# Design review: a minibinder against a Gloeobacter GCN5-related N-acetyltransferase

The binder covered a surface of this acetyltransferase made up of its N-terminal segment, neighbouring strands, an arginine-bearing loop and a helix with aromatic and acidic side chains. All structures and binding outcomes described here were computed, and none was measured.

Target sequence: MKGLPEGYHLRGGKAQDRRLLRRFLLALFAEQWPGQTAARSVDGLLARVFDLRLTPLWWVMQGSEAIGCLWLGRAWDQFSGTQNSYIHLLYVQPEHRRRGIGRFLIEWASEIARDQGDSQLTLQSLPENTPALSLYRAMGFQTRALFLTKTL

Starting binder: DEIEVIEIESADELRRELRKALKKLSPKKRRQNKARVKRLLARLKKRKPGEVAYLYVHSWDDDDDDDDDDVFLRMSIFFAKDKATRKAIKSAAQ

Backbone model:
């Protein structure tokens, strides 16, 4: 397992980092759905999910600037009837990508999952997010199920 | 928030550090952590040859809670074999 590239370091998330997490979530949403307003969705997600007792947070820093985020939790898996570790957010700012940071964060999440006694690490990703899907496949993720929606 | 990373060499050292961290909690919360303590001690026994064990301790107060005695605690144990992983774990407290 390789560590972070030179010039980057890991920092544990703190209670005051909710605002910084909000900024990273907004950046992800803007990238995935350009031109759509995401603040209400992000604030709803934070209000329902953010709890450092249950959803630990980790930052990759360059100097004093946070450039990468791992927001982890657990989710019930209806197909196995068990709780699994779940990645709520894995985001690296575009200019810092393709340097092994995403791979490091997935390996880090795997260690946290093992510490919690979980046998699986899970996430959801949009089907059109090809770079992320390529990384996940390289790291041993496999498609488990499809999430389907119908507009009413 | 306070984050500490402590290199752990033995089960006795882990017990001492866990006791220290739990003193921040009320007696009720200490009792609620018995299963976590047992799990962390069991995890230490699974350390592989060449691995260094680290205890990660994060304590904080909930800013939305008026109870000054209400401290939250999250503890994890991590194992690292290589220098880069050891460095990443240690930096997590900074």

Each variant carried replacements in the binder and was compared with the parent, the best design at that point.

## 1. His58Arg

His58, on the binder's second strand, only grazed target Gly13, Lys14 and Leu52. With arginine, predicted binding was stronger, and this variant became the parent. Arg58 hydrogen-bonded to the Gly13 backbone, probably helped by its longer reach. The binder's second helix also gained contacts with target Glu111, Asp115 and Gly117, while binder Asp1 lost its hold on target Lys14 and Ala15.

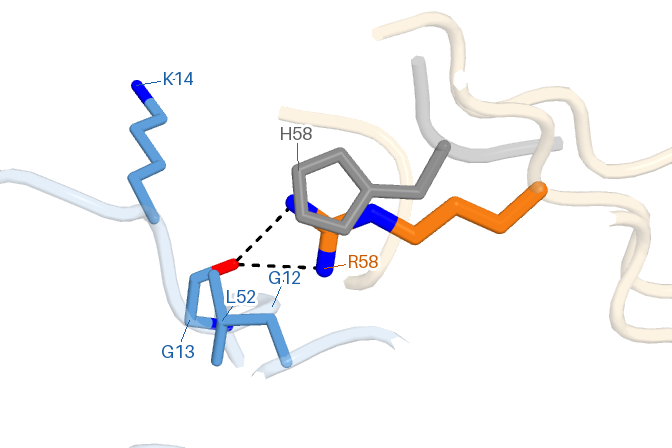
His58Arg, with the old side chain gray, the new one orange, and target Gly12, Gly13, Lys14 and Leu52 blue. These views use one predicted model apiece and draw its polar contacts as dashes; a bond that most other predictions lack is treated as absent in the text.

## 2. Ala84Ser

In the third helix, Ala84 lightly touched target Gly3 and Leu4. Serine was predicted to be neutral and was not kept. Its contacts were equally faint, suggesting that the hydroxyl had found no partner.

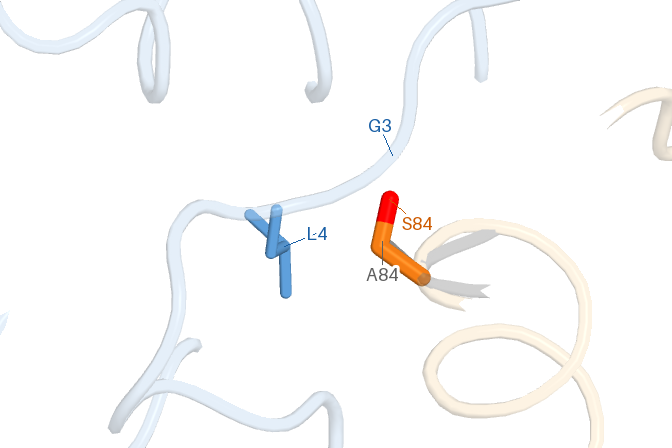
Ala84Ser beside target Gly3 and Leu4.

## 3. Ala88Ser

One turn along, Ala88 rested against target Leu4 and Phe104. Computed binding went up, and the replacement was carried forward. Ser88 kept both contacts and hydrogen-bonded to the Leu4 backbone, apparently small enough to add a polar bond without disturbing the fit.

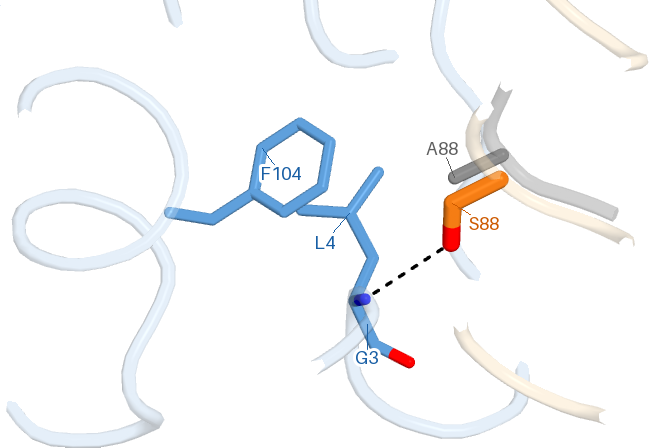
Ala88Ser with target Gly3, Leu4 and Phe104.

## 4. Arg39Glu/Phe72Ile/Ile77Gln/Ile89Leu

Arg39, in the second helix, bonded to the backbone of target Asp115 and Gln116 and touched Gly117. On the third strand, Phe72 lay against target Arg53, and the Ile77 backbone bonded to Asp115. Ile89, in the third helix, met target Trp108.

The combination was predicted to be severely damaging and was dropped. No reliable bound arrangement emerged. Glutamate cannot donate arginine's hydrogen bonds and may have been repelled by Asp115, but no single replacement could be blamed.

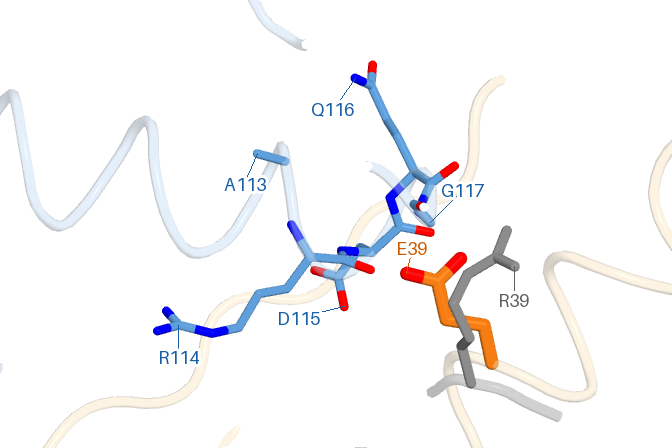
Arg39Glu laid onto the parent's pose, near target Arg114, Asp115, Gln116 and Gly117.

## 5. Phe72Gln

Binder Phe72, which leaned on target Arg53, was here replaced alone. The modelled interaction got weaker, so phenylalanine stayed. Gln72 still touched Arg53, but an aromatic face probably suits arginine's flat, charged group better than an amide does.

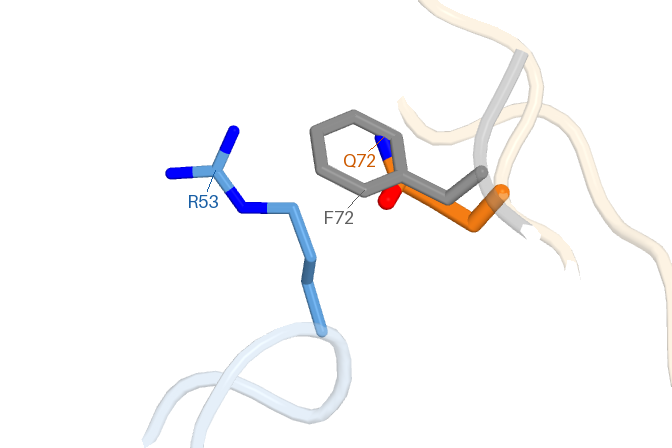
Phe72Gln next to target Arg53.

## 6. Val37Ala

Val37, in the second helix, had no lasting contact with the target. Computed binding was essentially unchanged, and the parent stood. Alanine made no steady contact either, consistent with a position outside the interface.

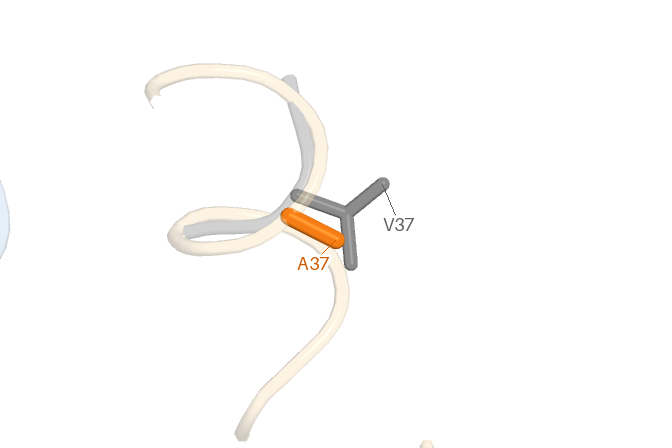
Val37Ala, with no target residue near enough to draw.

## 7. Asp62Glu

The binder's loop residue Asp62 just reached target Arg53. Glutamate was predicted to be tolerated, without advantage, and was not adopted. It settled against Arg53 and formed a salt bridge, whose value may have been offset by the cost of ordering and desolvating a flexible side chain.

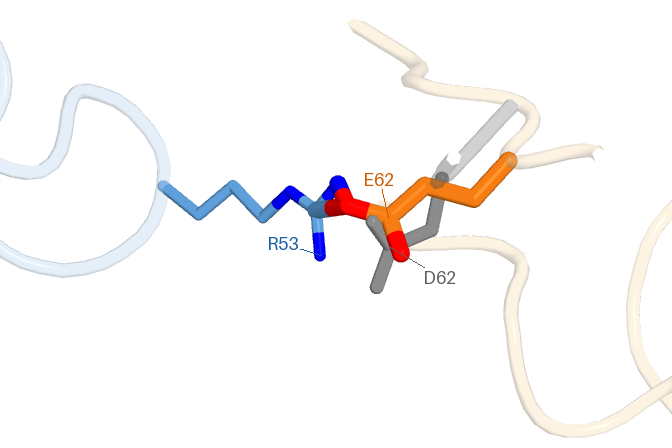
Asp62Glu and target Arg53.

## 8. Lys81Arg/Lys87Gln/Ile89Thr/Ala92Met

Lys81, in a binder loop, and Lys87, in the third helix, had no regular target partners. Binder Ile89 and Ala92 both touched target Trp108, and Ala92 also met target Leu10. Predicted binding was far weaker, and the parent was retained.

The variant could not be placed on the target with confidence. Threonine may have removed hydrophobic contact, or methionine may have crowded a space suited to alanine, but neither was tested alone.

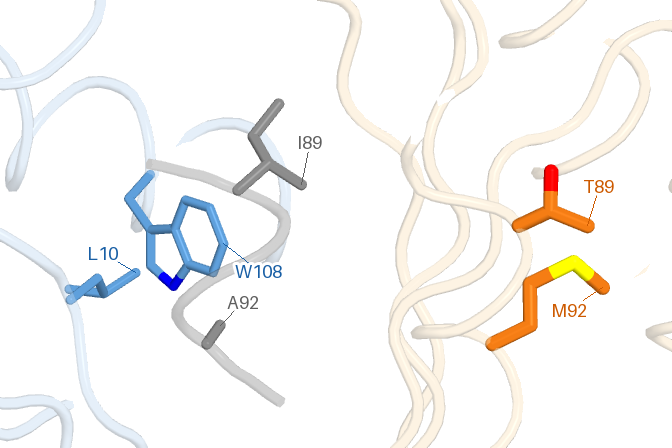
Ala92Met and Ile89Thr laid onto the parent's pose, with target Leu10 and Trp108.

## 9. Arg74Pro/Met75Lys/Phe79Leu/Lys87His

On the third strand, Arg74 hydrogen-bonded to the target's Arg53 backbone and Gln116 and rested on its Pro56. Binder Met75 and Phe79 brushed target Asp115 and Met1, respectively, while Lys87 had no steady partner. Computed binding went down sharply, and the set was discarded.

Pro74 lost all of arginine's contacts, and the other new residues touched the target only faintly. Binder Phe72 traded its packing against Arg53 for a backbone bond and contact with Pro56. Proline, which also disrupts strand hydrogen bonding, was a plausible but unproven cause.

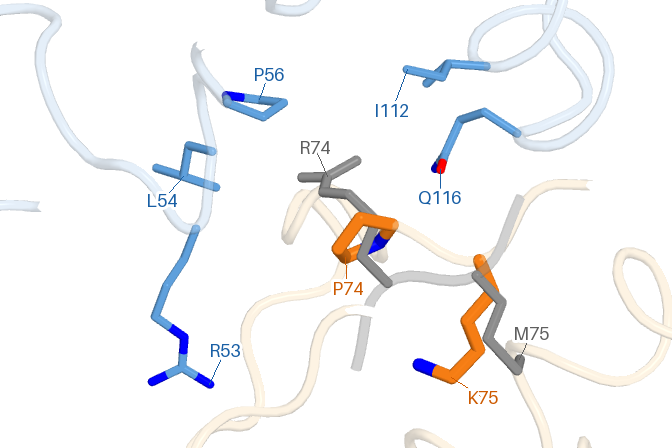
Arg74Pro and Met75Lys with target Arg53, Leu54, Pro56, Ile112 and Gln116.

## 10. Arg58Lys/Phe72Trp/Ser88Arg/Ile89Met

Binder Arg58 and Ser88 bonded to the target backbone at Gly13 and Leu4, while Phe72 and Ile89 met target Arg53 and Trp108. Together these replacements were predicted to be strongly deleterious, and none was kept.

The model yielded no dependable complex. Arginine may have been too large for serine's place beside target Leu4 and Phe104. As in variants 4 and 8, Ile89 had changed alongside other residues, leaving its own role uncertain.

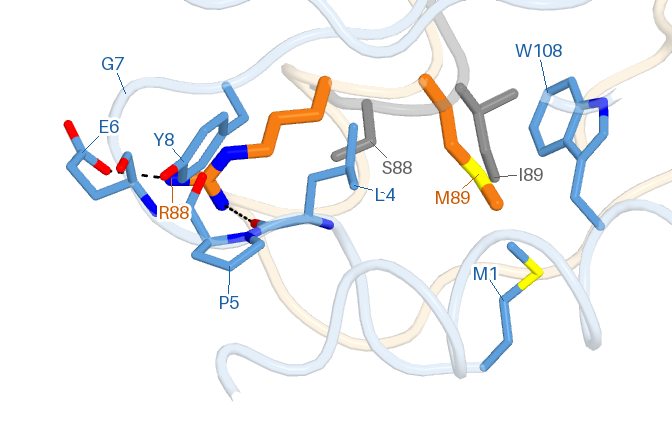
Ser88Arg and Ile89Met with target residues including Met1, Leu4, Tyr8 and Trp108.

## 11. Trp60Tyr

Trp60, on the second strand, covered target Leu52 and Arg53. The modelled interaction held steady with tyrosine, leaving the parent in place. Tyr60 kept both contacts, so a smaller ring seemed sufficient. Binder Tyr56 and Arg74 gained contacts with target Trp108 and Trp58, respectively, to no evident benefit.

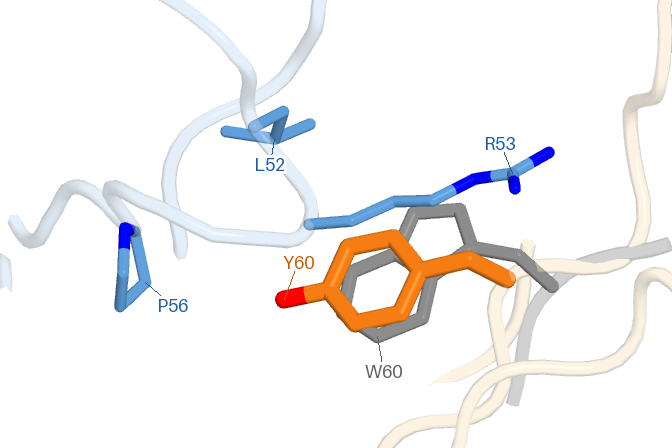
Trp60Tyr beside target Leu52, Arg53 and Pro56.

## 12. Leu40Ile/Trp60Phe/Ala84Ser/Thr85Gly

Leu40, in the second helix, touched target Asp115, and Trp60 lay on target Leu52 and Arg53. In the third helix, Ala84 skimmed target Gly3 and Leu4, while Thr85 pressed against target Met1 through Gly3, bonding to their backbone. The modelled interaction got stronger, and all four replacements entered the parent.

Ile40 and Phe60 kept their predecessors' contacts. Gly85 gave up threonine's hydrogen bonds, but Ser84 bonded to the Gly3 backbone, and binder Phe79 and Lys81 paired backbone to backbone with Met1. Removing threonine's bulk may have let the target's N-terminus settle differently, giving Ser84 the partner it lacked in variant 2. The individual contributions remained unresolved.

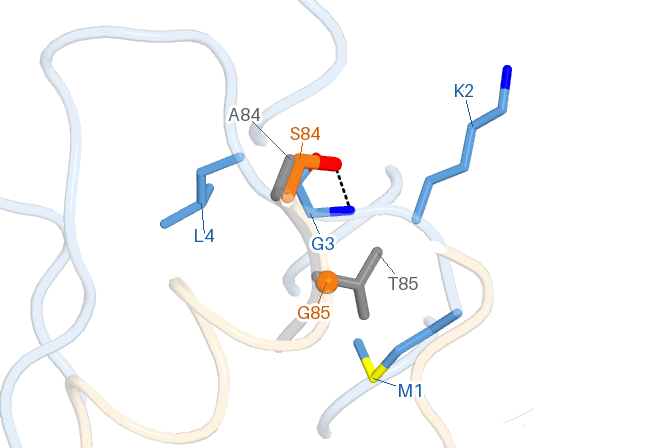
Thr85Gly and Ala84Ser with target Met1, Lys2, Gly3 and Leu4.

## 13. Lys81Glu

Binder Lys81 now lay against target Met1 and shared a backbone hydrogen bond with it. Reversing the charge left predicted binding about the same, and lysine stayed. Glu81 preserved both contacts, which presumably depended little on charge.

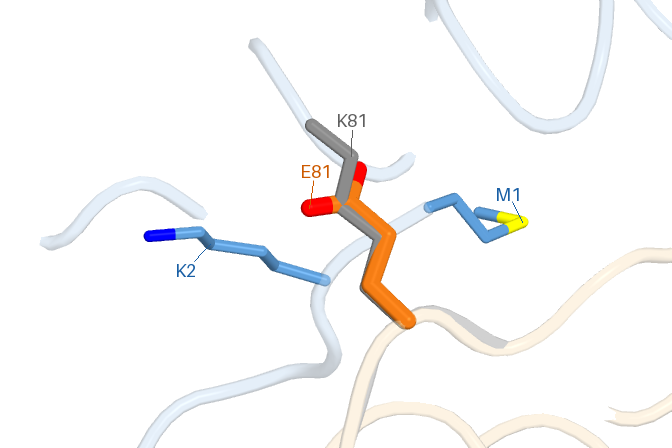
Lys81Glu near target Met1 and Lys2.

## 14. Gln94Asn

At the binder's C-terminus, Gln94 made glancing contact with target His9 and Arg11. The shorter amide was predicted to be neutral and was not carried forward. Asn94 only brushed target Arg11 and Gly12, suggesting a peripheral position.

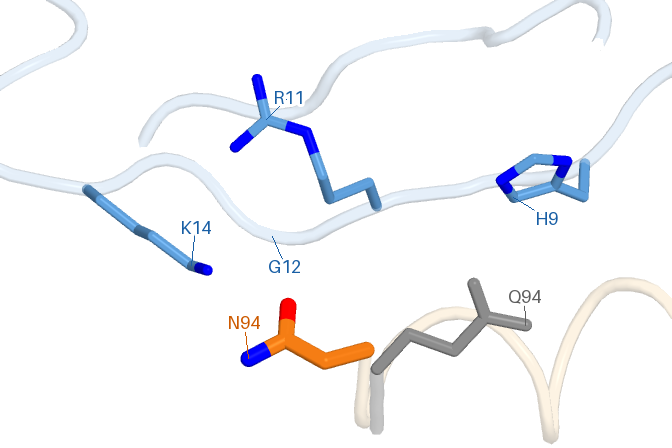
Gln94Asn with target His9, Arg11, Gly12 and Lys14.

## 15. Ala80Leu

Ala80, ending the third strand, scarcely touched target Met1. With leucine, computed binding went down steeply, so alanine remained. Leu80 packed against Met1, and binder Ala92 gained a backbone bond to target Leu10. However, binder Lys81 lost its packing with Met1, and binder Ser84 and Arg43 lost their bonds to the backbone of target Gly3 and Glu111. The larger side chain probably displaced the target's N-terminus.

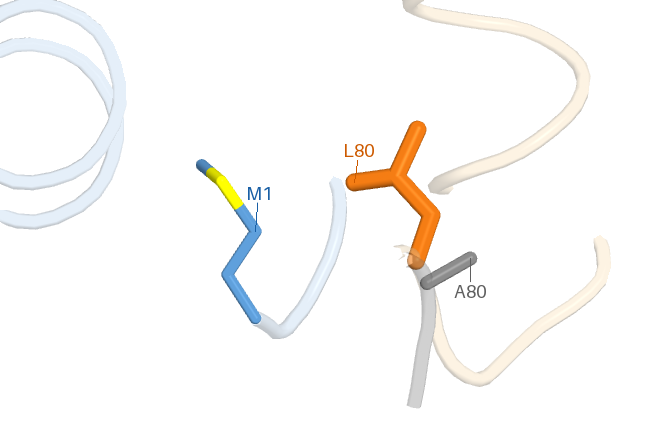
Ala80Leu beside target Met1.

## The resulting design

The best design was variant 12, which carried Leu40Ile/His58Arg/Trp60Phe/Ala84Ser/Thr85Gly/Ala88Ser. Its predicted binding was far stronger than the starting binder's, and its interface was modelled with confidence.

Final binder: DEIEVIEIESADELRRELRKALKKLSPKKRRQNKARVKRILARLKKRKPGEVAYLYVRSFDDDDDDDDDDVFLRMSIFFAKDKSGRKSIKSAAQ

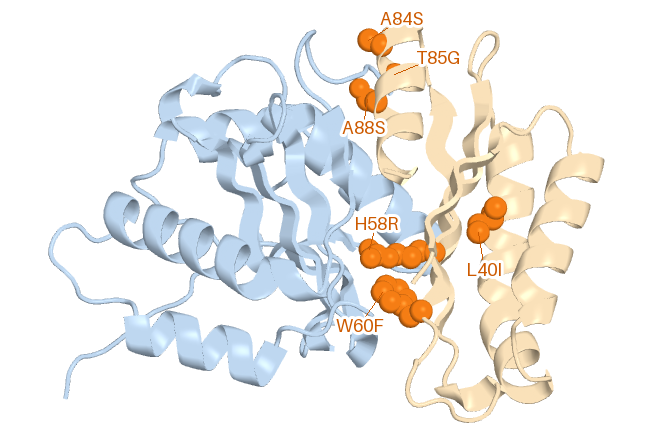
The final complex, with the target pale blue, the binder pale orange and side chains that differ from the start as orange spheres.

## What this target wants from a binder

The predictions favored hydrogen bonds to the target's exposed backbone, from arginine at binder position 58 to Gly13 and from serine at 88 to Leu4. Near the target's N-terminus they favored small binder residues: Ala80 and, within a combined change, Ser84 and Gly85. Beside target Arg53, phenylalanine was preferred to glutamine at 72, while tryptophan, tyrosine and phenylalanine all appeared acceptable at 60.

Binder Arg39, Arg43 and Arg74 engaged the target helix at Glu111, Asp115 and Gln116, and hydrophobic Phe78, Ile89 and Ala92 covered target Trp108, although none of these binder residues was tested singly. The predictions argued against bulk at 80, against losing the ring at 72 and, less certainly, against an acid at 39, proline at 74, large residues at 88 or 92, and replacing Ile89.